Side-chain changes in a minibinder against a plasmid replication DNA-binding protein

The target was a plasmid replication DNA-binding protein from Gammaproteobacteria, possibly a single domain of it.

Target sequence: MKKLSVSELAKLYGYSRQAIYAHINKGNLSKGSDGLIDFSEALRVFGEPQKKEDTVNQSQSINSQNLTEVDLLKRQVDILEKQLNQAIQRENQSLERESFYRHCCKVSDEAA

Starting binder: NEEEEEEEEIEALKKKLKELKAKNLEAFKRMAELLKRFPKLIAKATSPAKKREIQKAFDYAMDFYKDLVKFLLNQ

Structure prediction before any mutation:
Amino acid sequence: MKKLSVSELAKLYGYSRQAIYAHINKGNLSKGSDGLIDFSEALRVFGEPQKKEDTVNQSQSINSQNLTEVDLLKRQVDILEKQLNQAIQRENQSLERESFYRHCCKVSDEAA
Amino acid sequence: NEEEEEEEEIEALKKKLKELKAKNLEAFKRMAELLKRFPKLIAKATSPAKKREIQKAFDYAMDFYKDLVKFLLNQ
Repeated sequence: MKKLSVSELAKLYGYSRQAIYAHINKGNLSKGSDGLIDFSEALRVFGEPQKKEDTVNQSQSINSQNLTEVDLLKRQVDILEKQLNQAIQRENQSLERESFYRHCCKVSDEAA
Repeated sequence: NEEEEEEEEIEALKKKLKELKAKNLEAFKRMAELLKRFPKLIAKATSPAKKREIQKAFDYAMDFYKDLVKFLLNQ
């Protein structure tokens, strides 16, 4: 089971530490003796964290099951961005090798 | 107008998607041109060990190119 500090939980959800402490004071959230909060409890109280999705948490329990057009487009953009980054990385690797062999082949041909 | 703002967001995302598809196509074109250089290098290499080294680099790049083609055909 994952446990998070108040600072880590605030960073993950985009809340202030004060907001997290307010929930602890209300009894909505429990802080263990080690000073950590059970992530499963945080998930129950706050819902899904803000990883790569927009702030859609209010009415999004139904939207999480039925992706909106905006969500689908954002997913497609993310996929293409990742593919483009990979393509550029692989292109740079291949360019380095071609350039290396192009220069080395010239030297070898002349040395013969 | 909230409906107009949502439509504008959708149109901006569609425009970005088109731009990313175009950039991926340009990367595909650059890779195709680069791949044409490897057979020429292999032909000019004088030692079998060097030919084999260049062939491995070509195979590596070709393998990615095949994955890229497959990805583009599925879009």

All structures and effects described here were predicted, and none was measured.

The variant with K14→R, R37→Y and F64→A, set against the starting binder, was a weaker predicted binder. R14 preserved the salt bridge to target E69, but uncharged Y37 lost the one to target E98. F64 had covered target Q86, A87 and R90, whereas alanine reached only R90. Binder D67 gained a salt bridge to R90, while binder Y60 lost its backbone hydrogen bond there. The losses apparently outweighed the gain.

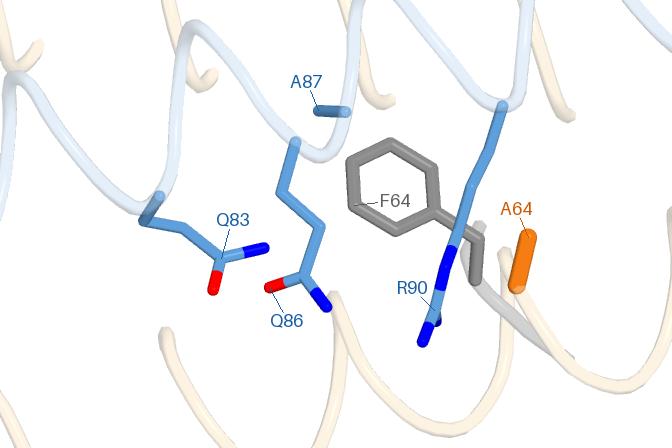
F64→A near target Q86, A87 and R90, with the old side chain gray, the new one orange and target residues blue. These views use one predicted model apiece and draw its polar contacts as dashes; the description keeps to bonds found in a majority of the models.

When the parent sequence was changed by N24→V, M31→E and K44→H, it was predicted to bind less strongly. Valine still touched target L84 but could not replace asparagine's hydrogen bond to the backbone of target L80. E31 gained a hydrogen bond to target S94, H44 remained peripheral, and binder L68 left target Q83. Position 24 may have given up a polar bond without adding packing.

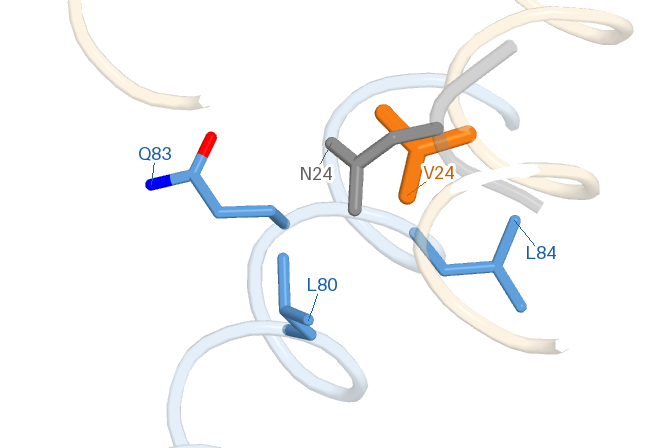
N24→V near target L80, Q83 and L84, with the old binder laid onto the new pose.

With K16→L, L17→M and T46→H introduced, the computed verdict was severe impairment. No reliable binding arrangement emerged, so only the old contacts offered clues. K16 had paired with target E81, which leucine cannot do, and L17 had lain against target Q76, V77 and L80. T46, in the loop, had hardly met the target.

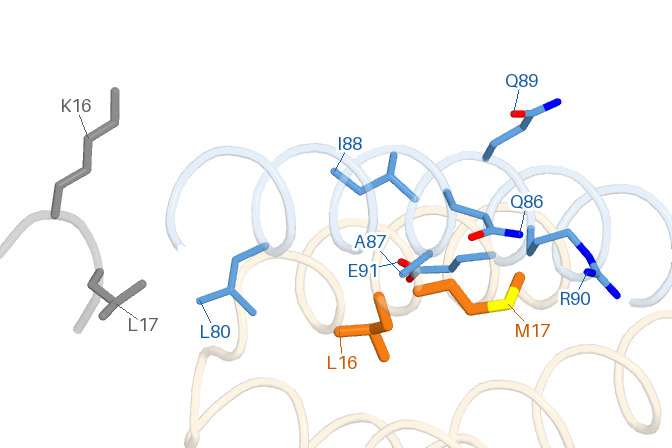
L17→M and K16→L laid onto the earlier pose, with target L80, A87, R90 and E91 among the residues drawn.

It seemed that A27→T, A61→V and F64→L, placed in the parent sequence, were unfavorable to predicted binding. T27 reached target A87 and E91, and V61 reached target S94. L64 kept target R90 but exchanged Q86 and A87 for Q93. Binder Y60 shifted from target R90 to R97, and binder L68 lost target Q83. The added bulk may have rearranged the second helix's contacts more than it strengthened them.

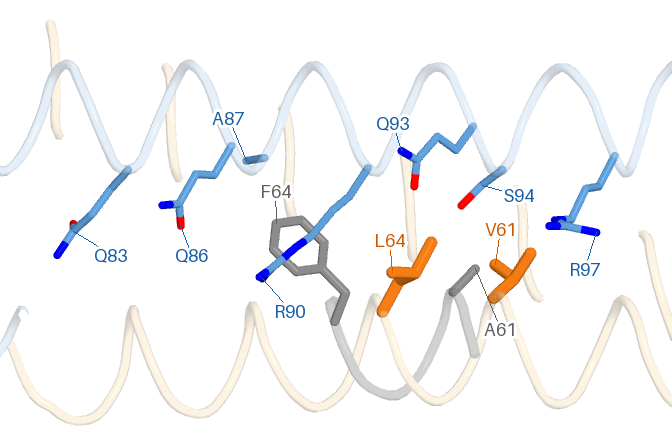
F64→L and A61→V near target A87, R90, Q93 and S94.

Against the target, E6→P, N24→L and F64→H made for a better binder in the prediction. P6 met target N66, where glutamate had made no lasting contact. L24 gave up the backbone hydrogen bond but lay across target L80, Q83 and L84, suggesting that leucine had the reach valine lacked. H64 both rested against target R90 and hydrogen-bonded to it, although binder Y60 lost R90 and binder L68 lost target Q83. All three changes entered the parent sequence, their individual contributions unresolved.

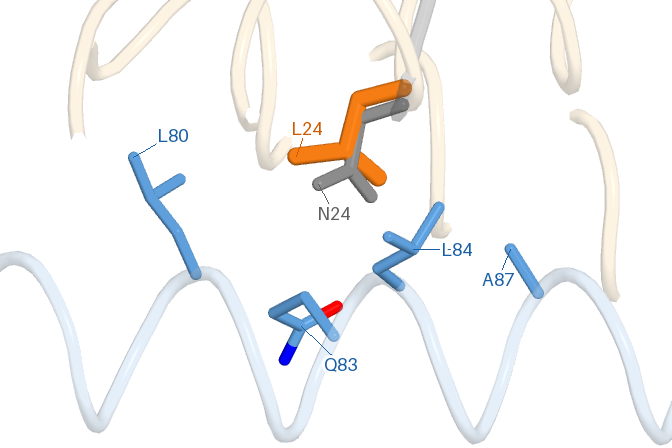
N24→L near target L80, Q83 and L84, with the old binder laid onto the new pose.

Once L24→N, L34→K and H64→Q were made, predicted recognition of the target deteriorated sharply, leaving no trustworthy complex. Asparagine had been workable at position 24 in the starting binder, so suspicion fell more on the other changes. Lysine put a charge where L34 had nestled against target S94, L95 and E98, and glutamine removed the ring beside target R90.

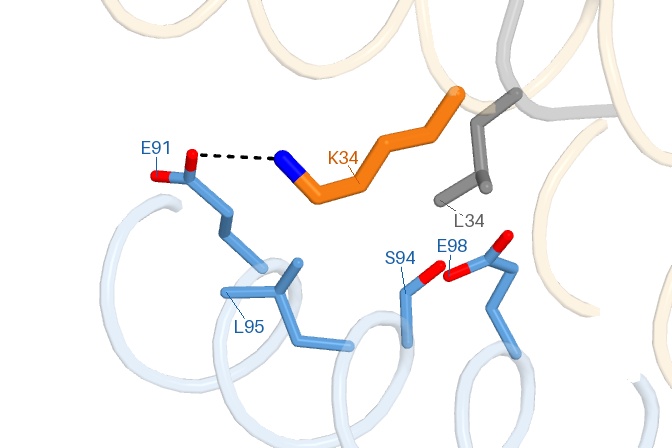
L34→K near target S94, L95 and E98.

The variant with I10→A, L34→T and Y60→E was a weaker modelled binder than the parent sequence. Alanine only grazed target E69, V70 and L73, which isoleucine had covered, and the shorter T34 lost target E98. E60 turned a packing contact with target R97 into a salt bridge. That pairing apparently could not offset trimming two hydrophobic side chains.

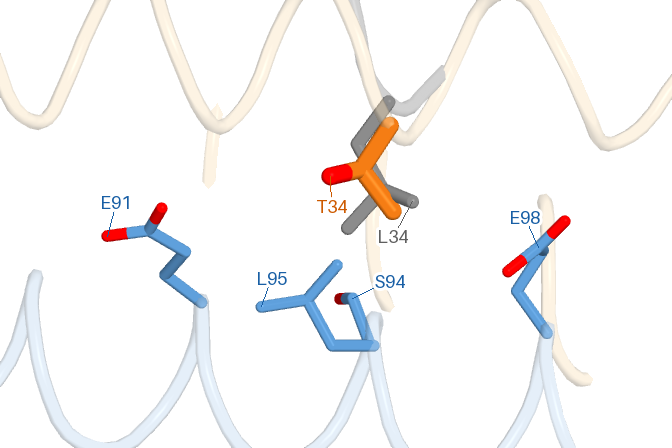
L34→T near target S94, L95 and E98.

Changed by I10→R, L17→W and F71→Q, the binder was expected to bind far less strongly, and its placement became uncertain. All three original residues had covered hydrophobic target side chains: I10 at V70 and L73, L17 at V77 and L80, and F71 at I79 and L80. Arginine and glutamine probably suited these patches poorly, and tryptophan may have been too large.

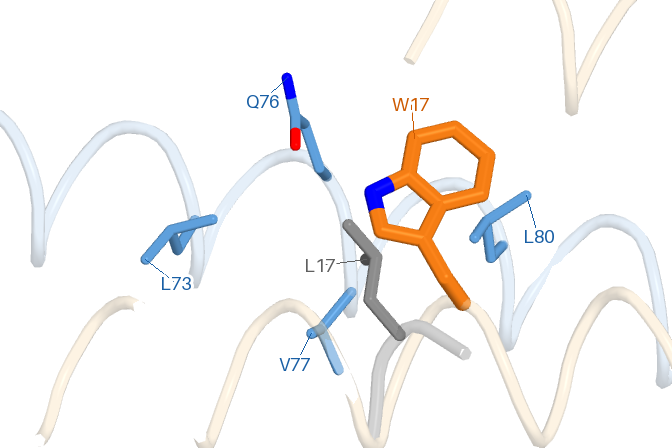
L17→W laid onto the earlier pose, near target L73, Q76, V77 and L80.

For L13→T, L41→I and E53→Y, the predicted verdict was a large impairment, with no dependable model of the complex. Threonine offered less hydrophobic surface than L13 had presented to target V70, L73 and K74. Isoleucine branches closer to the backbone than leucine, which might have disturbed the fit of position 41 against target E98, Y101 and R102. The effect of Y53, beside target Y101, could not be separated.

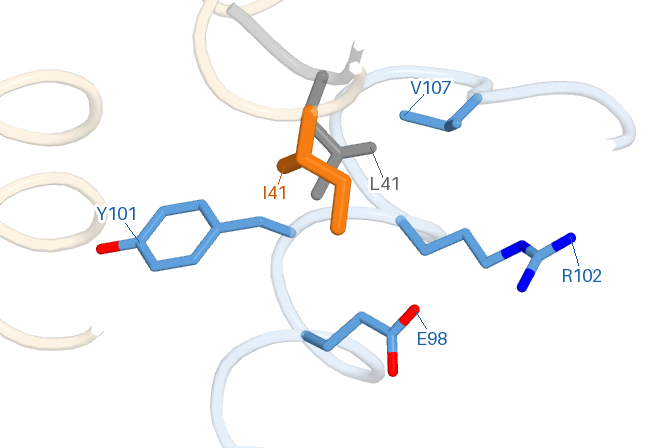
L41→I near target E98, Y101 and R102.

Together, L13→E, L17→S and L41→Y appeared highly unfavorable to computed binding. The binder found no convincing position. A charge at 13 and a small polar group at 17 plausibly stripped the hydrophobic cover from target V70, L73, V77 and L80, while tyrosine may have crowded the space beside target Y101.

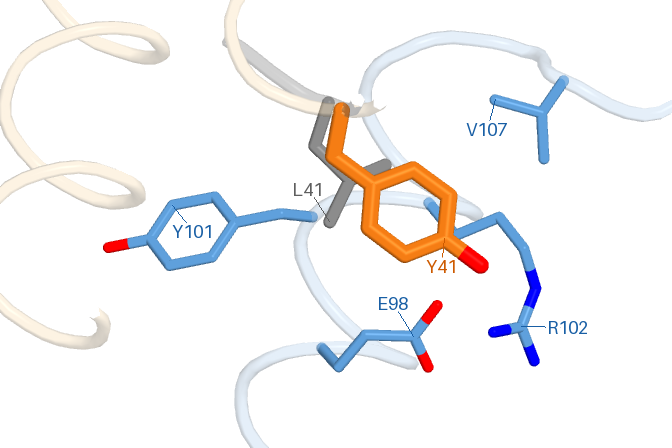
L41→Y laid onto the earlier pose, near target E98, Y101 and R102.

The changes E9→R, I10→V and Y60→S made for an essentially unchanged binder in the prediction, and were not retained. R9 kept target V70 but lost the salt bridge to target K74. V10 held only target E69, and S60 scarcely reached target R97. The thinner contacts did not explain the neutral result, though they suggested some tolerance at these positions.

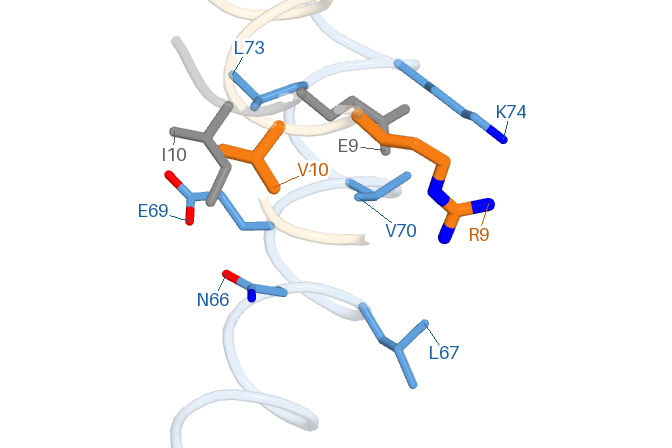
I10→V and E9→R near target E69, V70, L73 and K74.

When E9→A, K16→N and L34→F were made, modelled recognition deteriorated greatly, and no credible pose remained. The first two changes removed the partners of target K74 and E81. Since the K74 bridge had seemed dispensable in the preceding variant, the likelier causes were the loss at E81 or a rigid ring fitting badly against target S94 and L95.

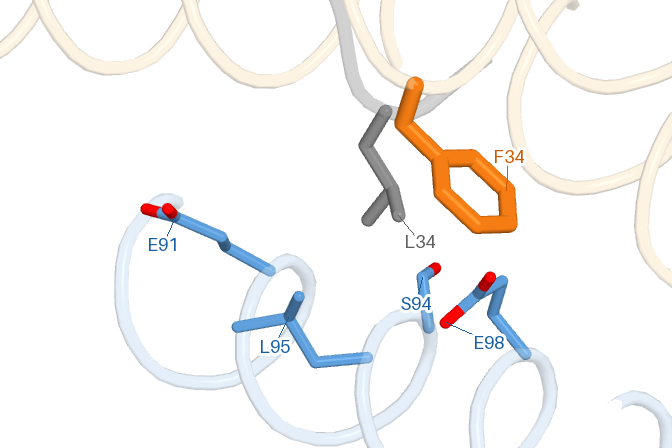
L34→F laid onto the earlier pose, near target S94, L95 and E98.

The variant with L24→T, F38→L and H64→W was a far weaker predicted binder than the parent sequence and could not be placed reliably. Threonine probably fell short of the target L80, Q83 and L84 patch. Leucine replaced the ring that had rested on target E98, and tryptophan may have been too bulky to reproduce histidine's bond to target R90.

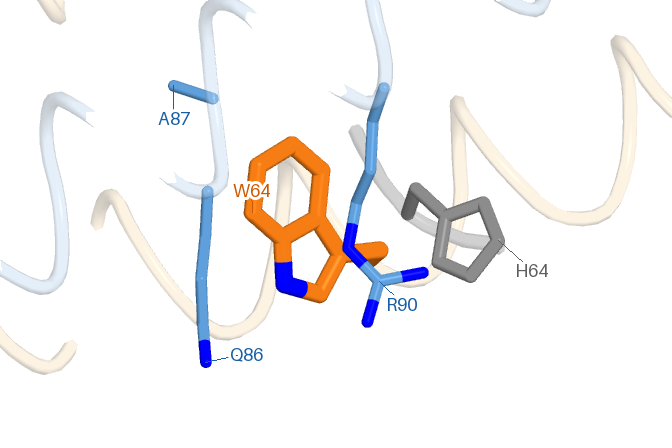
H64→W laid onto the earlier pose, near target Q86, A87 and R90.

After I10→V, L17→A and H64→R, the binder was predicted to bind less strongly. V10 again touched only target E69, but it had already appeared in a neutral variant. More telling, A17 merely brushed target V77 and L80, and R64 replaced a hydrogen bond with a positive charge close to target R90. Lost packing and charge repulsion were both plausible causes.

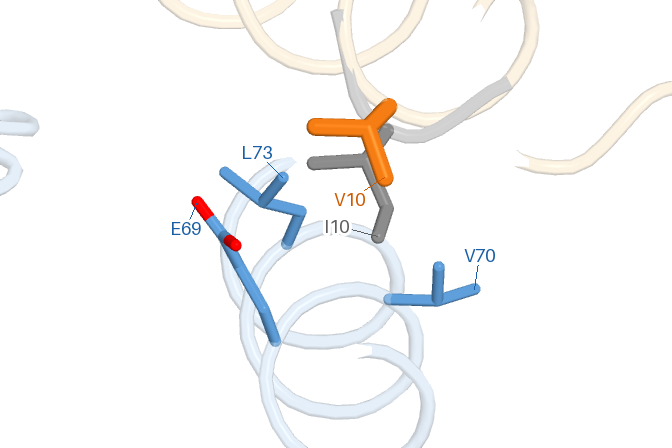
I10→V near target E69, V70 and L73, with the old binder laid onto the new pose.

With L13→V, L20→K and R37→N, the computed verdict was again severe impairment, without a well-defined complex. Valine shortened the side chain facing target V70 and L73, and lysine brought charge to a position that had covered target V77 and L80. Asparagine removed a positive charge near target R102, but any relief was apparently overwhelmed.

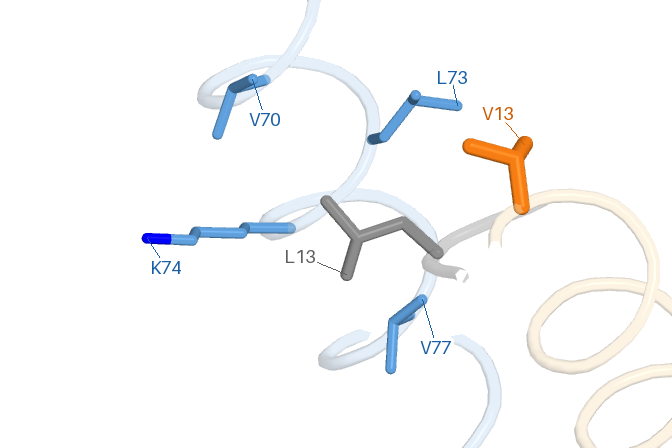
L13→V laid onto the earlier pose, near target V70, L73, K74 and V77.

It seemed that K44→M, K56→D and Y60→E, placed in the parent sequence, were favorable to predicted binding. Flexible, hydrophobic M44 reached target C105, where lysine had found no steady partner. E60 formed its salt bridge with target R97, this time with binder I10 and L34 intact. Position 56 stayed out of steady contact. Binder M31 also met target S94, and binder R37 no longer sat close to the like charge of target R102. All three changes were carried forward.

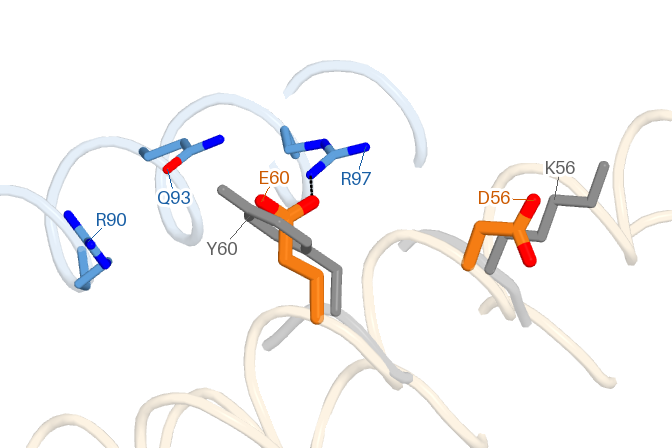
Y60→E and K56→D near target R90, Q93 and R97.

Against the target, K16→R, A27→V and T46→K made for a better predicted binder. R16 preserved the packing on target V77 and the salt bridge to target E81. V27 settled against target A87 and E91, probably filling space that alanine had left, while position 46 still had no lasting contact. Binder A57 gained target Y101, and binder D67 paired with target R90, although H64 lost its hydrogen bond and M31 lost target S94. These changes were kept as a group.

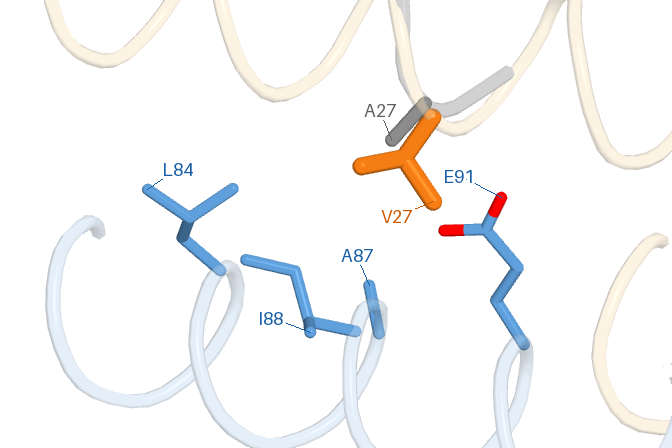
A27→V near target L84, A87, I88 and E91.

This variant was the best overall, with a confidently modelled interface and far better predicted binding than the starting design.

Final binder: NEEEEPEEEIEALKKRLKELKAKLLEVFKRMAELLKRFPKLIAMAKSPAKKREIQDAFDEAMDHYKDLVKFLLNQ

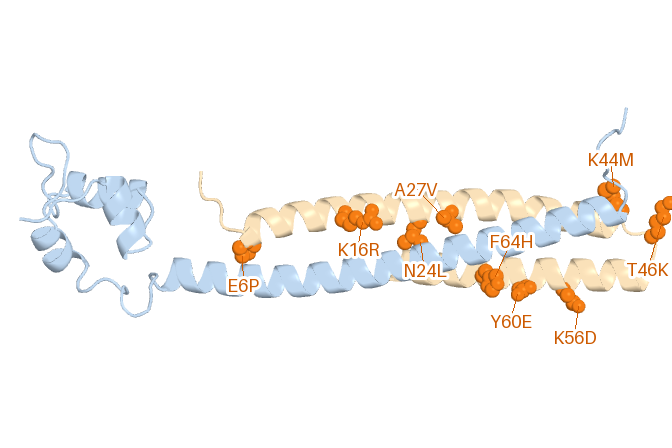
The final complex, with the target pale blue, the binder pale orange and side chains that differ from the start as orange spheres.

The predictions favored a long hydrophobic stripe on the binder's first helix. Leucines at 13, 17, 20 and 24 covered target V70, L73, V77, L80 and L84, supported by I10 and by F71 from the second helix. Farther along, V27 met target A87, L34 met L95, L41 met Y101 and M44 met C105. Around this stripe, the favored design had complementary charges: positive residues at binder 14, 16, 30 and 37 for target E69, E81, E91 and E98, and acidic residues at 60 and 67 for target R97 and R90. Histidine was the favored residue at 64, while positions 9, 10 and 60 showed some tolerance.

Because changes came in groups, single-residue preferences remained inferences. Even so, every variant that replaced leucine at 13, 17, 34 or 41 fared worse. The predictions argued against shrinking, enlarging or charging those side chains, against removing the positive charge at 16, and against placing another positive charge beside target R90.